The starting design is a minibinder of 86 residues that lays its first two helices against a YCII-related domain-containing protein.

Target sequence: MNQYLITAYDFTDEHALERRMAIRPHHLDGASALKANGNFILGGAMLNDEGKMIGSTMVLQFETEEELEAWKQGEPYITQKVWETVDVKPFKVATVS

Starting design: DRELRRAISIVWSNARDMMNYAEDEEEWDFYIDMIIDYVRAMIKRNEDDEEMLEILEEILEYLEEIRESGDREALEDLIRYLKELD

Folding the sequences together gives this model.
């Protein structure tokens, strides 16, 4: 599978936290579905120095770029304007012991 | 009315996720602090709505008890309270 590093930063308007909180259960449902299909390697919220969420990092894997694009089209943090910016780069998970 | 119902739904769904997915004390604390942050923001945004503030302040009292105790029963109490508001 092709591996991808996703780095996303949230909007910063006064309603940004509300949108993230409203959509978070759906985002987690989507992440669980990805994990069940073998597409989810890791994910988490990026935090500022005060421990508040400012964005997300994910490492996903897909057989094709079409599957990656389909994920982007259906990701609720993208479609519901939780993430303002989304950067996707080819990635390779290291093996460590 | 509609805004209050939305706030209740947001708290309820994230509290249910906390119940189902928080596996250790750090995840538990992160969830509860995230929900507290949201409720405090809603209180500040709605300071002119006396009825809504009364309910949001009650929700905050549940959240503070959950944070202080760390008890699953306190979280269940909040979930039950929110369901009764529906």
């Amino acid at each position: 599978m092709n591996q991808y590093l996703i780095t996303a930063y949230d909007f910063t308007d006064e309603h940004a936290l509300e949108r993230r909180m409203a959509i978070r259960p759906h985002h987690l449902d989507g992440a669980s579905a990805l994990k069940a299909n073998g597409n989810f390697i890791l994910g988490g919220a990026m935090l500022n120095d005060e421990g508040k969420m400012i964005g997300s990092t994910m490492v996903l894997q897909f057989e094709t770029e079409e599957e990656l694009e389909a994920w982007k089209q259906g990701e609720p943090y993208i479609t519901q304007k939780v993430w303002e910016t989304v950067d996707v780069k080819p990635f390779k998970v290291a093996t460590v012991s | 009315d509609r805004e209050l119902r939305r706030a209740i739904s947001i708290v309820w769904s994230n509290a249910r996720d906390m119940m189902n997915y928080a596996e250790d004390e750090e995840e538990w604390d992160f969830y509860i602090d995230m929900i507290i942050d949201y409720v405090r923001a809603m209180i500040k945004r709605n300071e002119d709505d006396e009825e809504m503030l009364e309910i949001l302040e009650e929700i905050l009292e549940y959240l503070e008890e959950i944070r202080e105790s760390g008890d699953r029963e306190a979280l269940e109490d909040l979930i039950r309270y929110l369901k009764e508001l529906d």

From helix 1, Arg6 forms a salt bridge with target Glu18, while Ile10, Asn14 and Asp17 line the target's Met21, Ala22 and Pro25. From helix 2, Phe30, Tyr31, Met34 and Tyr38 cover a patch that includes target Met21, Arg24, Leu47 and Met53, while Asp37 and Arg45 pair with target Lys52 and Glu18, respectively.

All structures and binding outcomes here come from computation, not measurement. Each variant is built on and compared with the template, the best design so far.

## Position 68

Should the Glu68→Ala variant bind worse than the template? No, it is predicted to bind about the same. This position lies in helix 3, and neither side chain makes lasting contact with the target. The template stays.

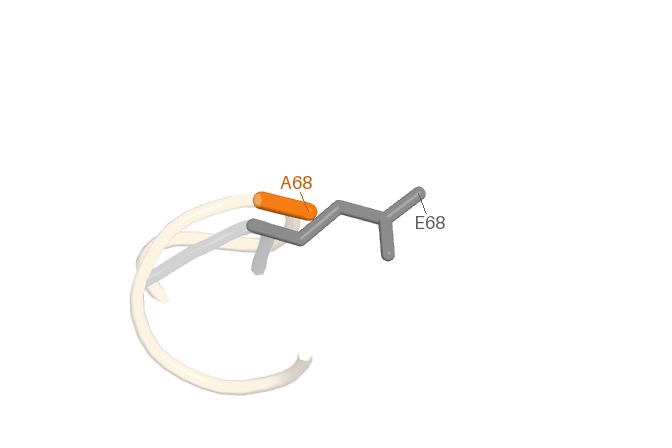
Glu68→Ala, with the old side chain gray and the new one orange; target residues, blue in the close-ups, are too distant to appear here. Each close-up shows one of several predicted models, with close polar atoms joined by dashes; the text counts only contacts that most of the models share.

## Positions 6 and 34

Do Arg6→Asp and Met34→Phe reduce affinity? Yes, predicted affinity falls sharply, and both are dropped. The variant finds no reliable placement. Aspartate could repel Arg6's former partner, target Glu18, and a rigid ring may not fit where Met34 nestles among target Met21, Arg24 and Met53. Either could be responsible.

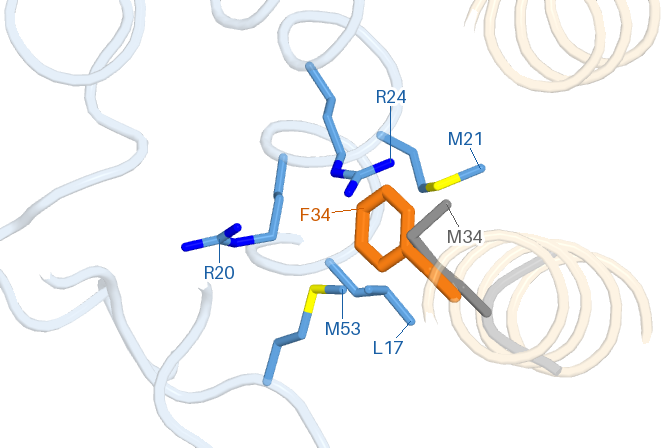
Met34→Phe beside target Leu17, Arg20, Met21, Arg24 and Met53.

## Positions 13 and 31

Is Ser13→Glu with Tyr31→Phe an upgrade? No, it is a predicted sideways move, so the template stands. Position 13 only grazes the target with either residue. Phe31 still leans against target Arg24 but loses tyrosine's hydrogen bond to it, suggesting that this bond adds little.

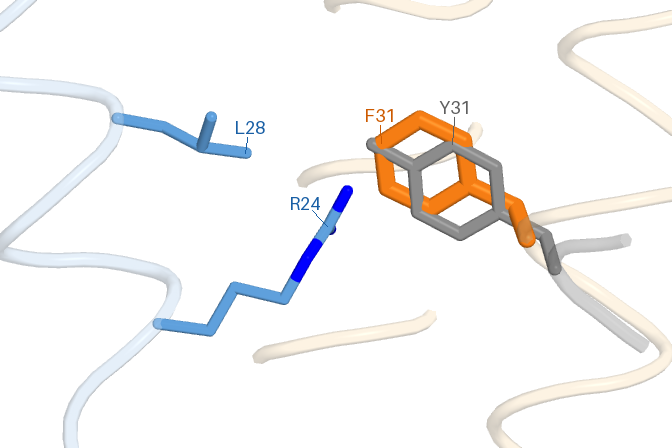
Tyr31→Phe beside target Arg24 and Leu28.

## Position 31

Does Tyr31→Glu weaken binding? No, it strengthens predicted binding and enters the template. A salt bridge to target Arg24 replaces the ring's packing and hydrogen bond. An opposite charge seems to suit this arginine better than an aromatic neighbor does.

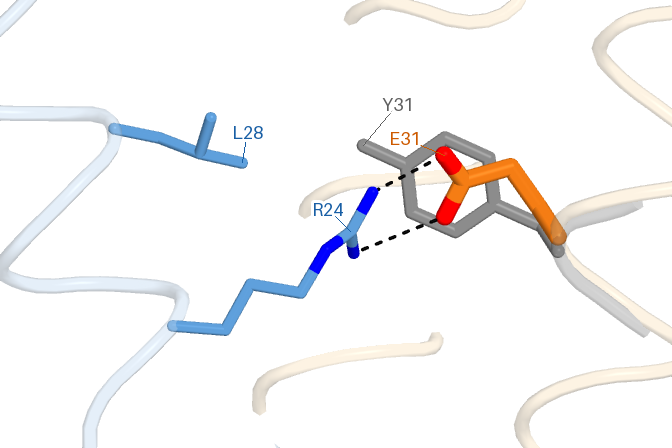
Tyr31→Glu beside target Arg24 and Leu28.

## Positions 31 and 42

Do Glu31→Arg and Met42→Arg help or harm? They harm predicted binding badly and are discarded. Arg31 turns the salt bridge with target Arg24 into a meeting of positive charges. Arg42 gains a bridge to target Glu18, which Met42 only brushes, and the binder's Tyr38 adds a hydrogen bond there. Repulsion plausibly outweighs these gains, though neither edit is tested alone.

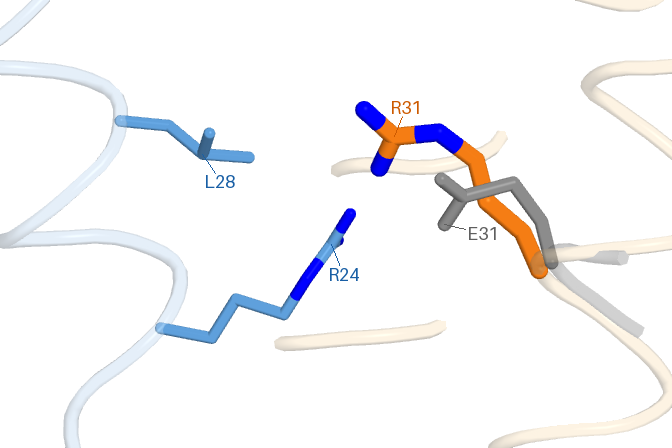
Glu31→Arg beside target Arg24 and Leu28.

## Position 38

Is it true that Tyr38→Arg would impair recognition? True, predicted recognition suffers greatly, and the template is kept. Tyr38 rests against target Glu18 and Met21, whereas the arginine variant has no dependable binding position. A flexible, charged chain probably cannot replace the ring's flat surface, even with an acid nearby.

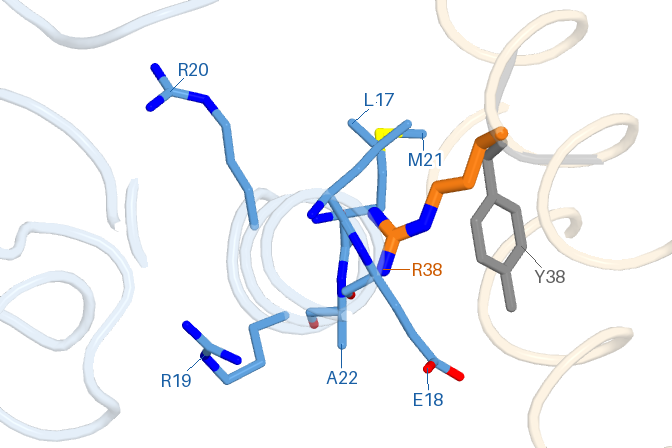
Tyr38→Arg, laid onto the earlier design's pose, near target Leu17, Glu18 and Met21.

## Positions 34 and 41

Should the variant with Met34→Gln and Ala41→His bind worse? No, it is predicted to bind better and becomes the template. Gln34 keeps methionine's contacts with target Met21 and Met53, though not Arg24. Where Ala41 makes no lasting contact, His41 touches target Leu17 and hydrogen-bonds to the backbone of target Glu14. That added reach may explain the gain, but the credit belongs to the pair.

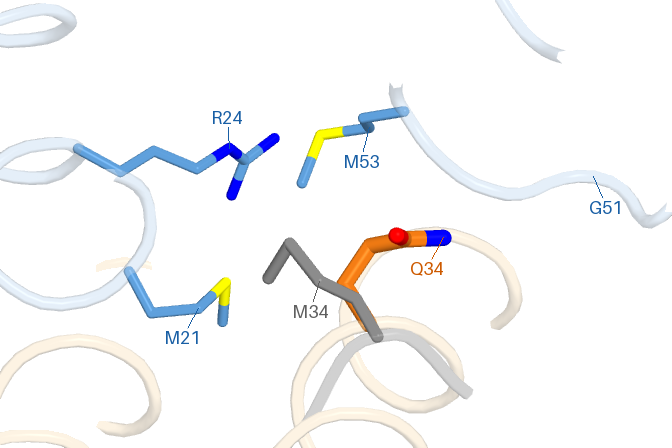
Met34→Gln beside target Met21, Arg24, Gly51 and Met53.

## Position 38

Does Tyr38→Asp reduce affinity? Yes, predicted affinity drops steeply, and the edit is rejected. The template's ring now spans target Leu17, Glu18 and Met21, while this variant cannot be placed with confidence. Aspartate likely leaves the greasy surface uncovered and brings a negative charge toward target Glu18.

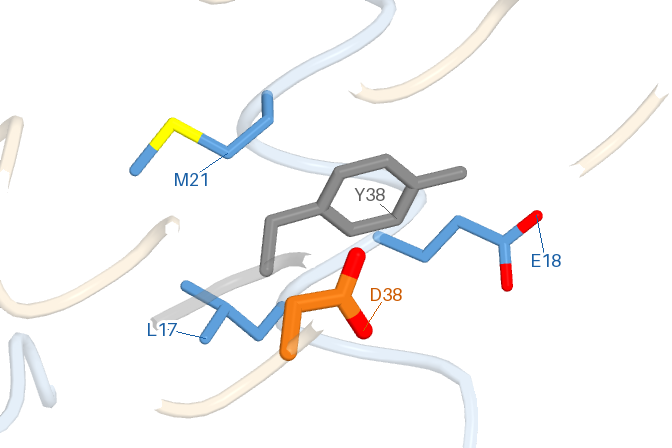
Tyr38→Asp beside target Leu17, Glu18 and Met21.

## Positions 10 and 30

Is Ile10→Leu with Phe30→Tyr an upgrade? No, it is a large predicted downgrade, and neither is kept. How this variant docks is uncertain. Leucine branches differently and may fit poorly against target Met21 and Ala22, or tyrosine's hydroxyl may be unwelcome beside the hydrophobic target Leu47 and Met53. The two effects cannot be separated.

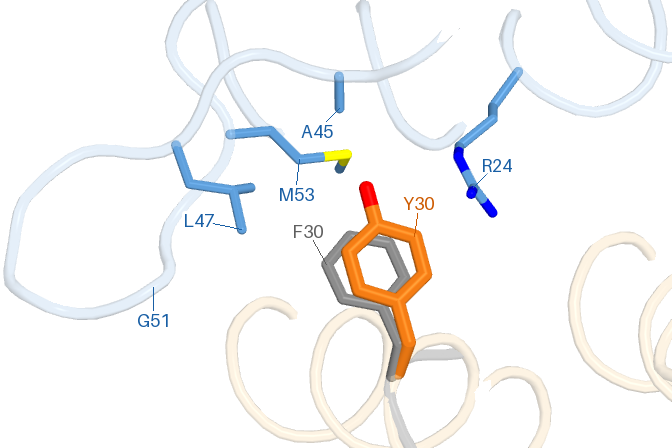
Phe30→Tyr, laid onto the earlier design's pose, near target Ala45, Leu47 and Met53.

## Position 34

Does Gln34→Tyr weaken binding? Yes, greatly in the prediction, so Gln34 stays. Tyrosine touches more of the target, adding Leu17, Arg20 and Arg24 to Met21 and Met53, but the binder's Glu3 ends up near the like charge of target Glu18. A bulky ring may shift the binder out of its best fit, consistent with the earlier variant containing Phe34.

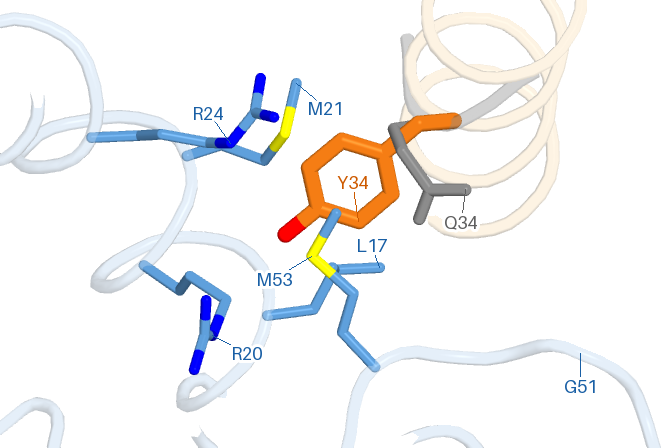
Gln34→Tyr among target Leu17, Arg20, Met21, Arg24 and Met53.

## Position 37

Does Asp37→Tyr help or harm? Neither, really, as modelled, and Asp37 remains. The salt bridge to target Lys52 gives way to a ring lying along target Gly51 and Lys52, with a hydrogen bond to the backbone of target Glu50. This loop seems to accept either arrangement.

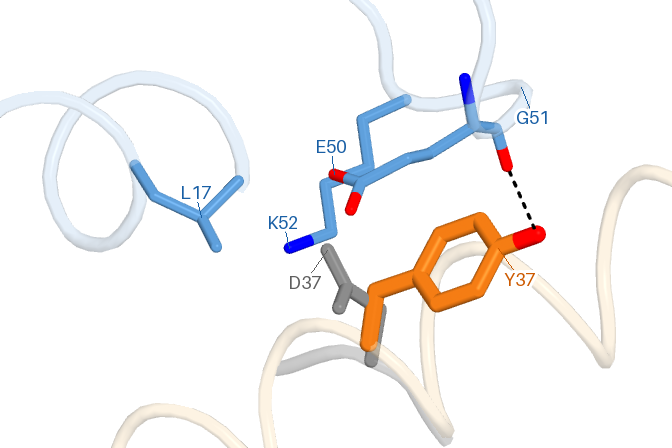
Asp37→Tyr beside target Glu50, Gly51 and Lys52.

## Position 17

Is it true that Asp17→Glu would impair recognition? No, predicted recognition holds steady, leaving the template unchanged. The longer side chain keeps contact with target Pro25 and reaches Leu28, but also nears the negative charge of target Asp29. Packing and repulsion may cancel.

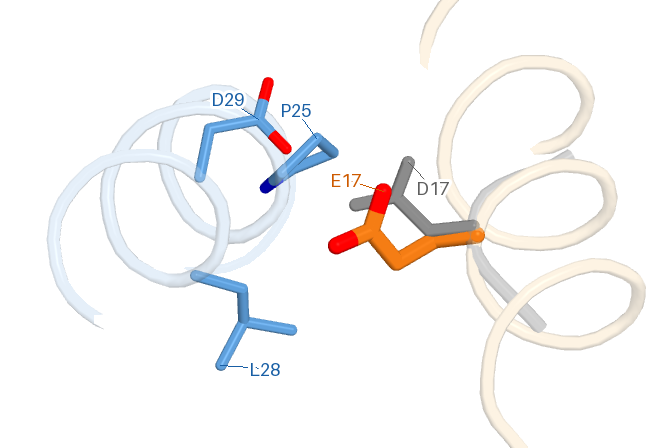
Asp17→Glu beside target Pro25, Leu28 and Asp29.

## Position 38

Should the Tyr38→Gln variant bind worse? Yes, it is expected to bind far worse and is set aside. Glutamine touches target Glu18 but gives up Leu17 and Met21. The binder's His41 also loses its hold on target Glu14 and Leu17, so the ring may support neighboring contacts as well as its own.

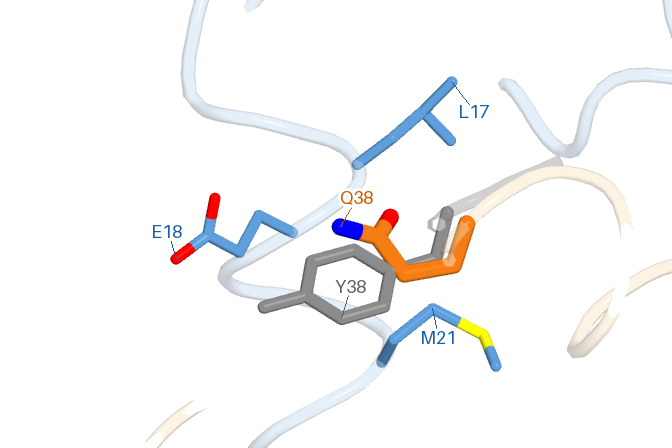
Tyr38→Gln beside target Leu17, Glu18 and Met21.

## Position 37

Does Asp37→Asn reduce affinity? No, predicted affinity seems steady, and the template stands. The neutral amide stays against target Lys52 without the salt bridge. Elsewhere, the binder's Arg45 gains a hydrogen bond to the backbone of target Glu14, and its Gln34 leaves target Met21. Again, the charge at position 37 looks dispensable.

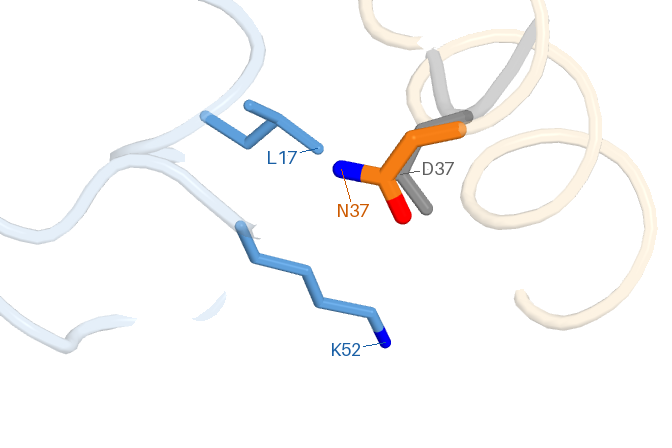
Asp37→Asn beside target Leu17 and Lys52.

## Position 38

Is Tyr38→Phe an upgrade? Yes, it is a predicted upgrade and joins the template. The ring still covers target Glu18 and Met21, though no longer Leu17. The binder's His41 and Met42 now settle against target Glu18, His41 with a hydrogen bond. Removing the hydroxyl may let these neighbors close in while preserving the aromatic surface that arginine, aspartate and glutamine lack.

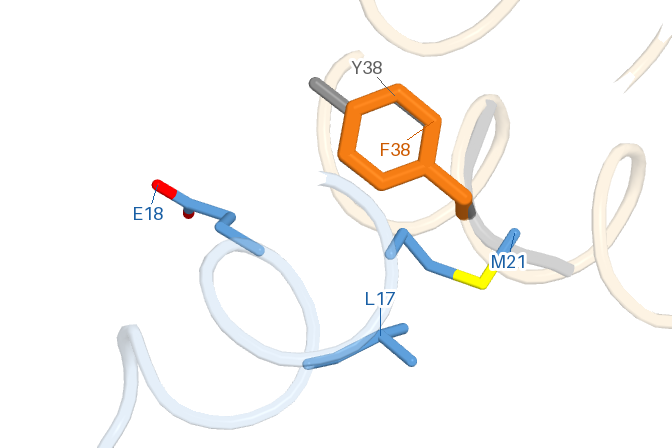
Tyr38→Phe beside target Leu17, Glu18 and Met21.

## Position 14

Does Asn14→Ser weaken binding? Yes, predicted binding is much weaker, so Asn14 stays. Asparagine hydrogen-bonds to the backbone of target Met21 and fits against Met21 and Pro25, while serine only skims Met21. The binder's Gln34 and His41 lose contacts too. Serine is probably too short to anchor helix 1 here.

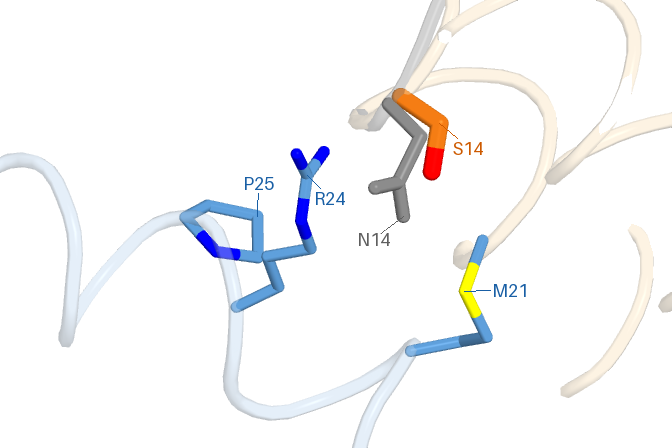
Asn14→Ser beside target Met21, Arg24 and Pro25.

## Position 17

Does Asp17→Ser help or harm? It helps predicted binding and is carried forward. Serine keeps the contact with target Pro25, and the binder's Tyr21 now meets target Ser32, although its Asp37 sits less closely against target Lys52. Shedding a negative charge in the neighborhood of target Asp29, which glutamate does not do, may let this end of helix 1 settle closer.

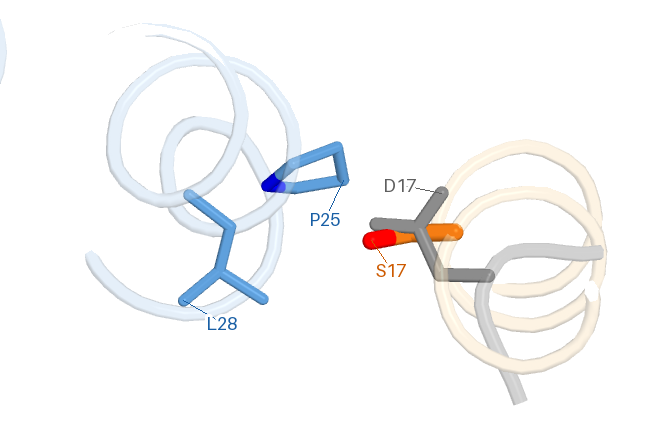
Asp17→Ser beside target Pro25 and Leu28.

## Position 10

Is it true that Ile10→Val would impair recognition? No, recognition is predicted to stay level, and Ile10 is retained. Valine covers the same target residues, Met21 and Ala22. It shares isoleucine's branching next to the backbone, and the missing methyl group seems unimportant.

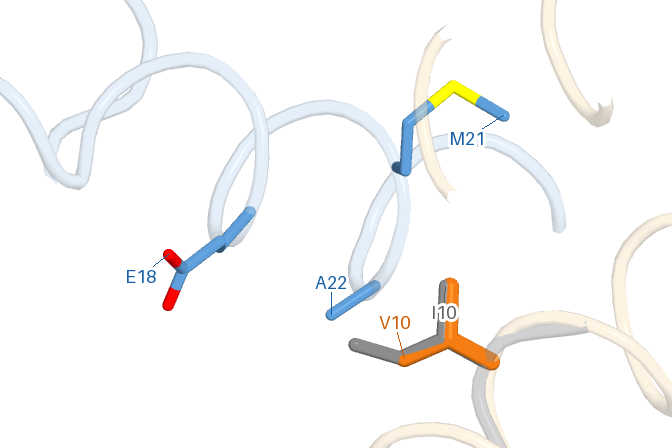
Ile10→Val beside target Glu18, Met21 and Ala22.

## Position 14

Should the Asn14→Ile variant bind worse? Yes, far worse in the prediction, and it is not adopted. Isoleucine still touches target Met21 and Pro25 but cannot make the backbone hydrogen bond. The binder's Gln34 and His41 again lose contacts, while its Arg6 and Phe38 gain some. Serine also lacks that bond, suggesting that it holds the interface in register.

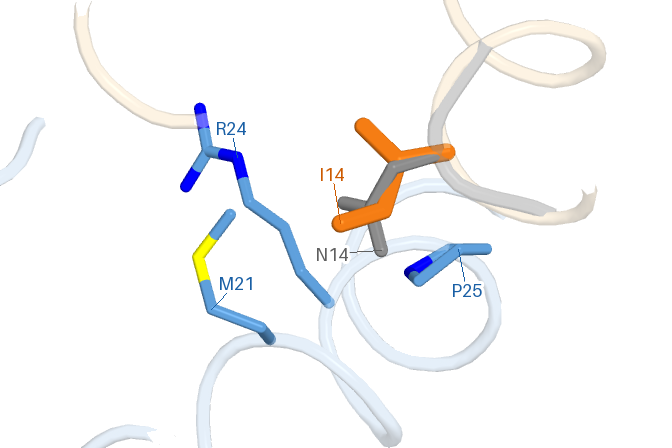
Asn14→Ile beside target Met21, Arg24 and Pro25.

## What the target wants

The best design overall carries Asp17→Ser, Tyr31→Glu, Met34→Gln, Tyr38→Phe and Ala41→His. It is predicted to bind far better than the start, with a confidently modelled interface.

Final design: DRELRRAISIVWSNARSMMNYAEDEEEWDFEIDQIIDFVRHMIKRNEDDEEMLEILEEILEYLEEIRESGDREALEDLIRYLKELD

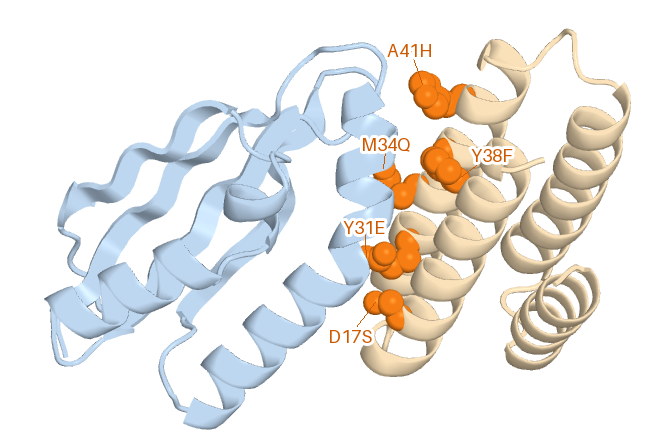
The final complex, with the target pale blue, the binder pale orange and side chains that differ from the start as orange spheres.

The predictions favor a binder that surrounds target Met21, with asparagine at binder position 14 bonding to its backbone and an aromatic ring at 38, preferably phenylalanine, covering its side chain. They also favor glutamate at 31 facing target Arg24, and small, neutral serine at 17 against target Pro25. Slender Gln34 and His41 are favored as a pair, with the histidine joining the binder's Arg45 around target Glu18.

Isoleucine or valine suits position 10, and the binder's Phe30 covers target Leu47 and Met53, though it is never varied alone. Position 37 tolerates aspartate, asparagine or tyrosine.

The predictions argue against serine or isoleucine at 14, charged or amide side chains at 38, and a bulky ring at 34. A positive charge facing target Arg24 is also suspect, as is combining Leu10 with Tyr30 in the binder.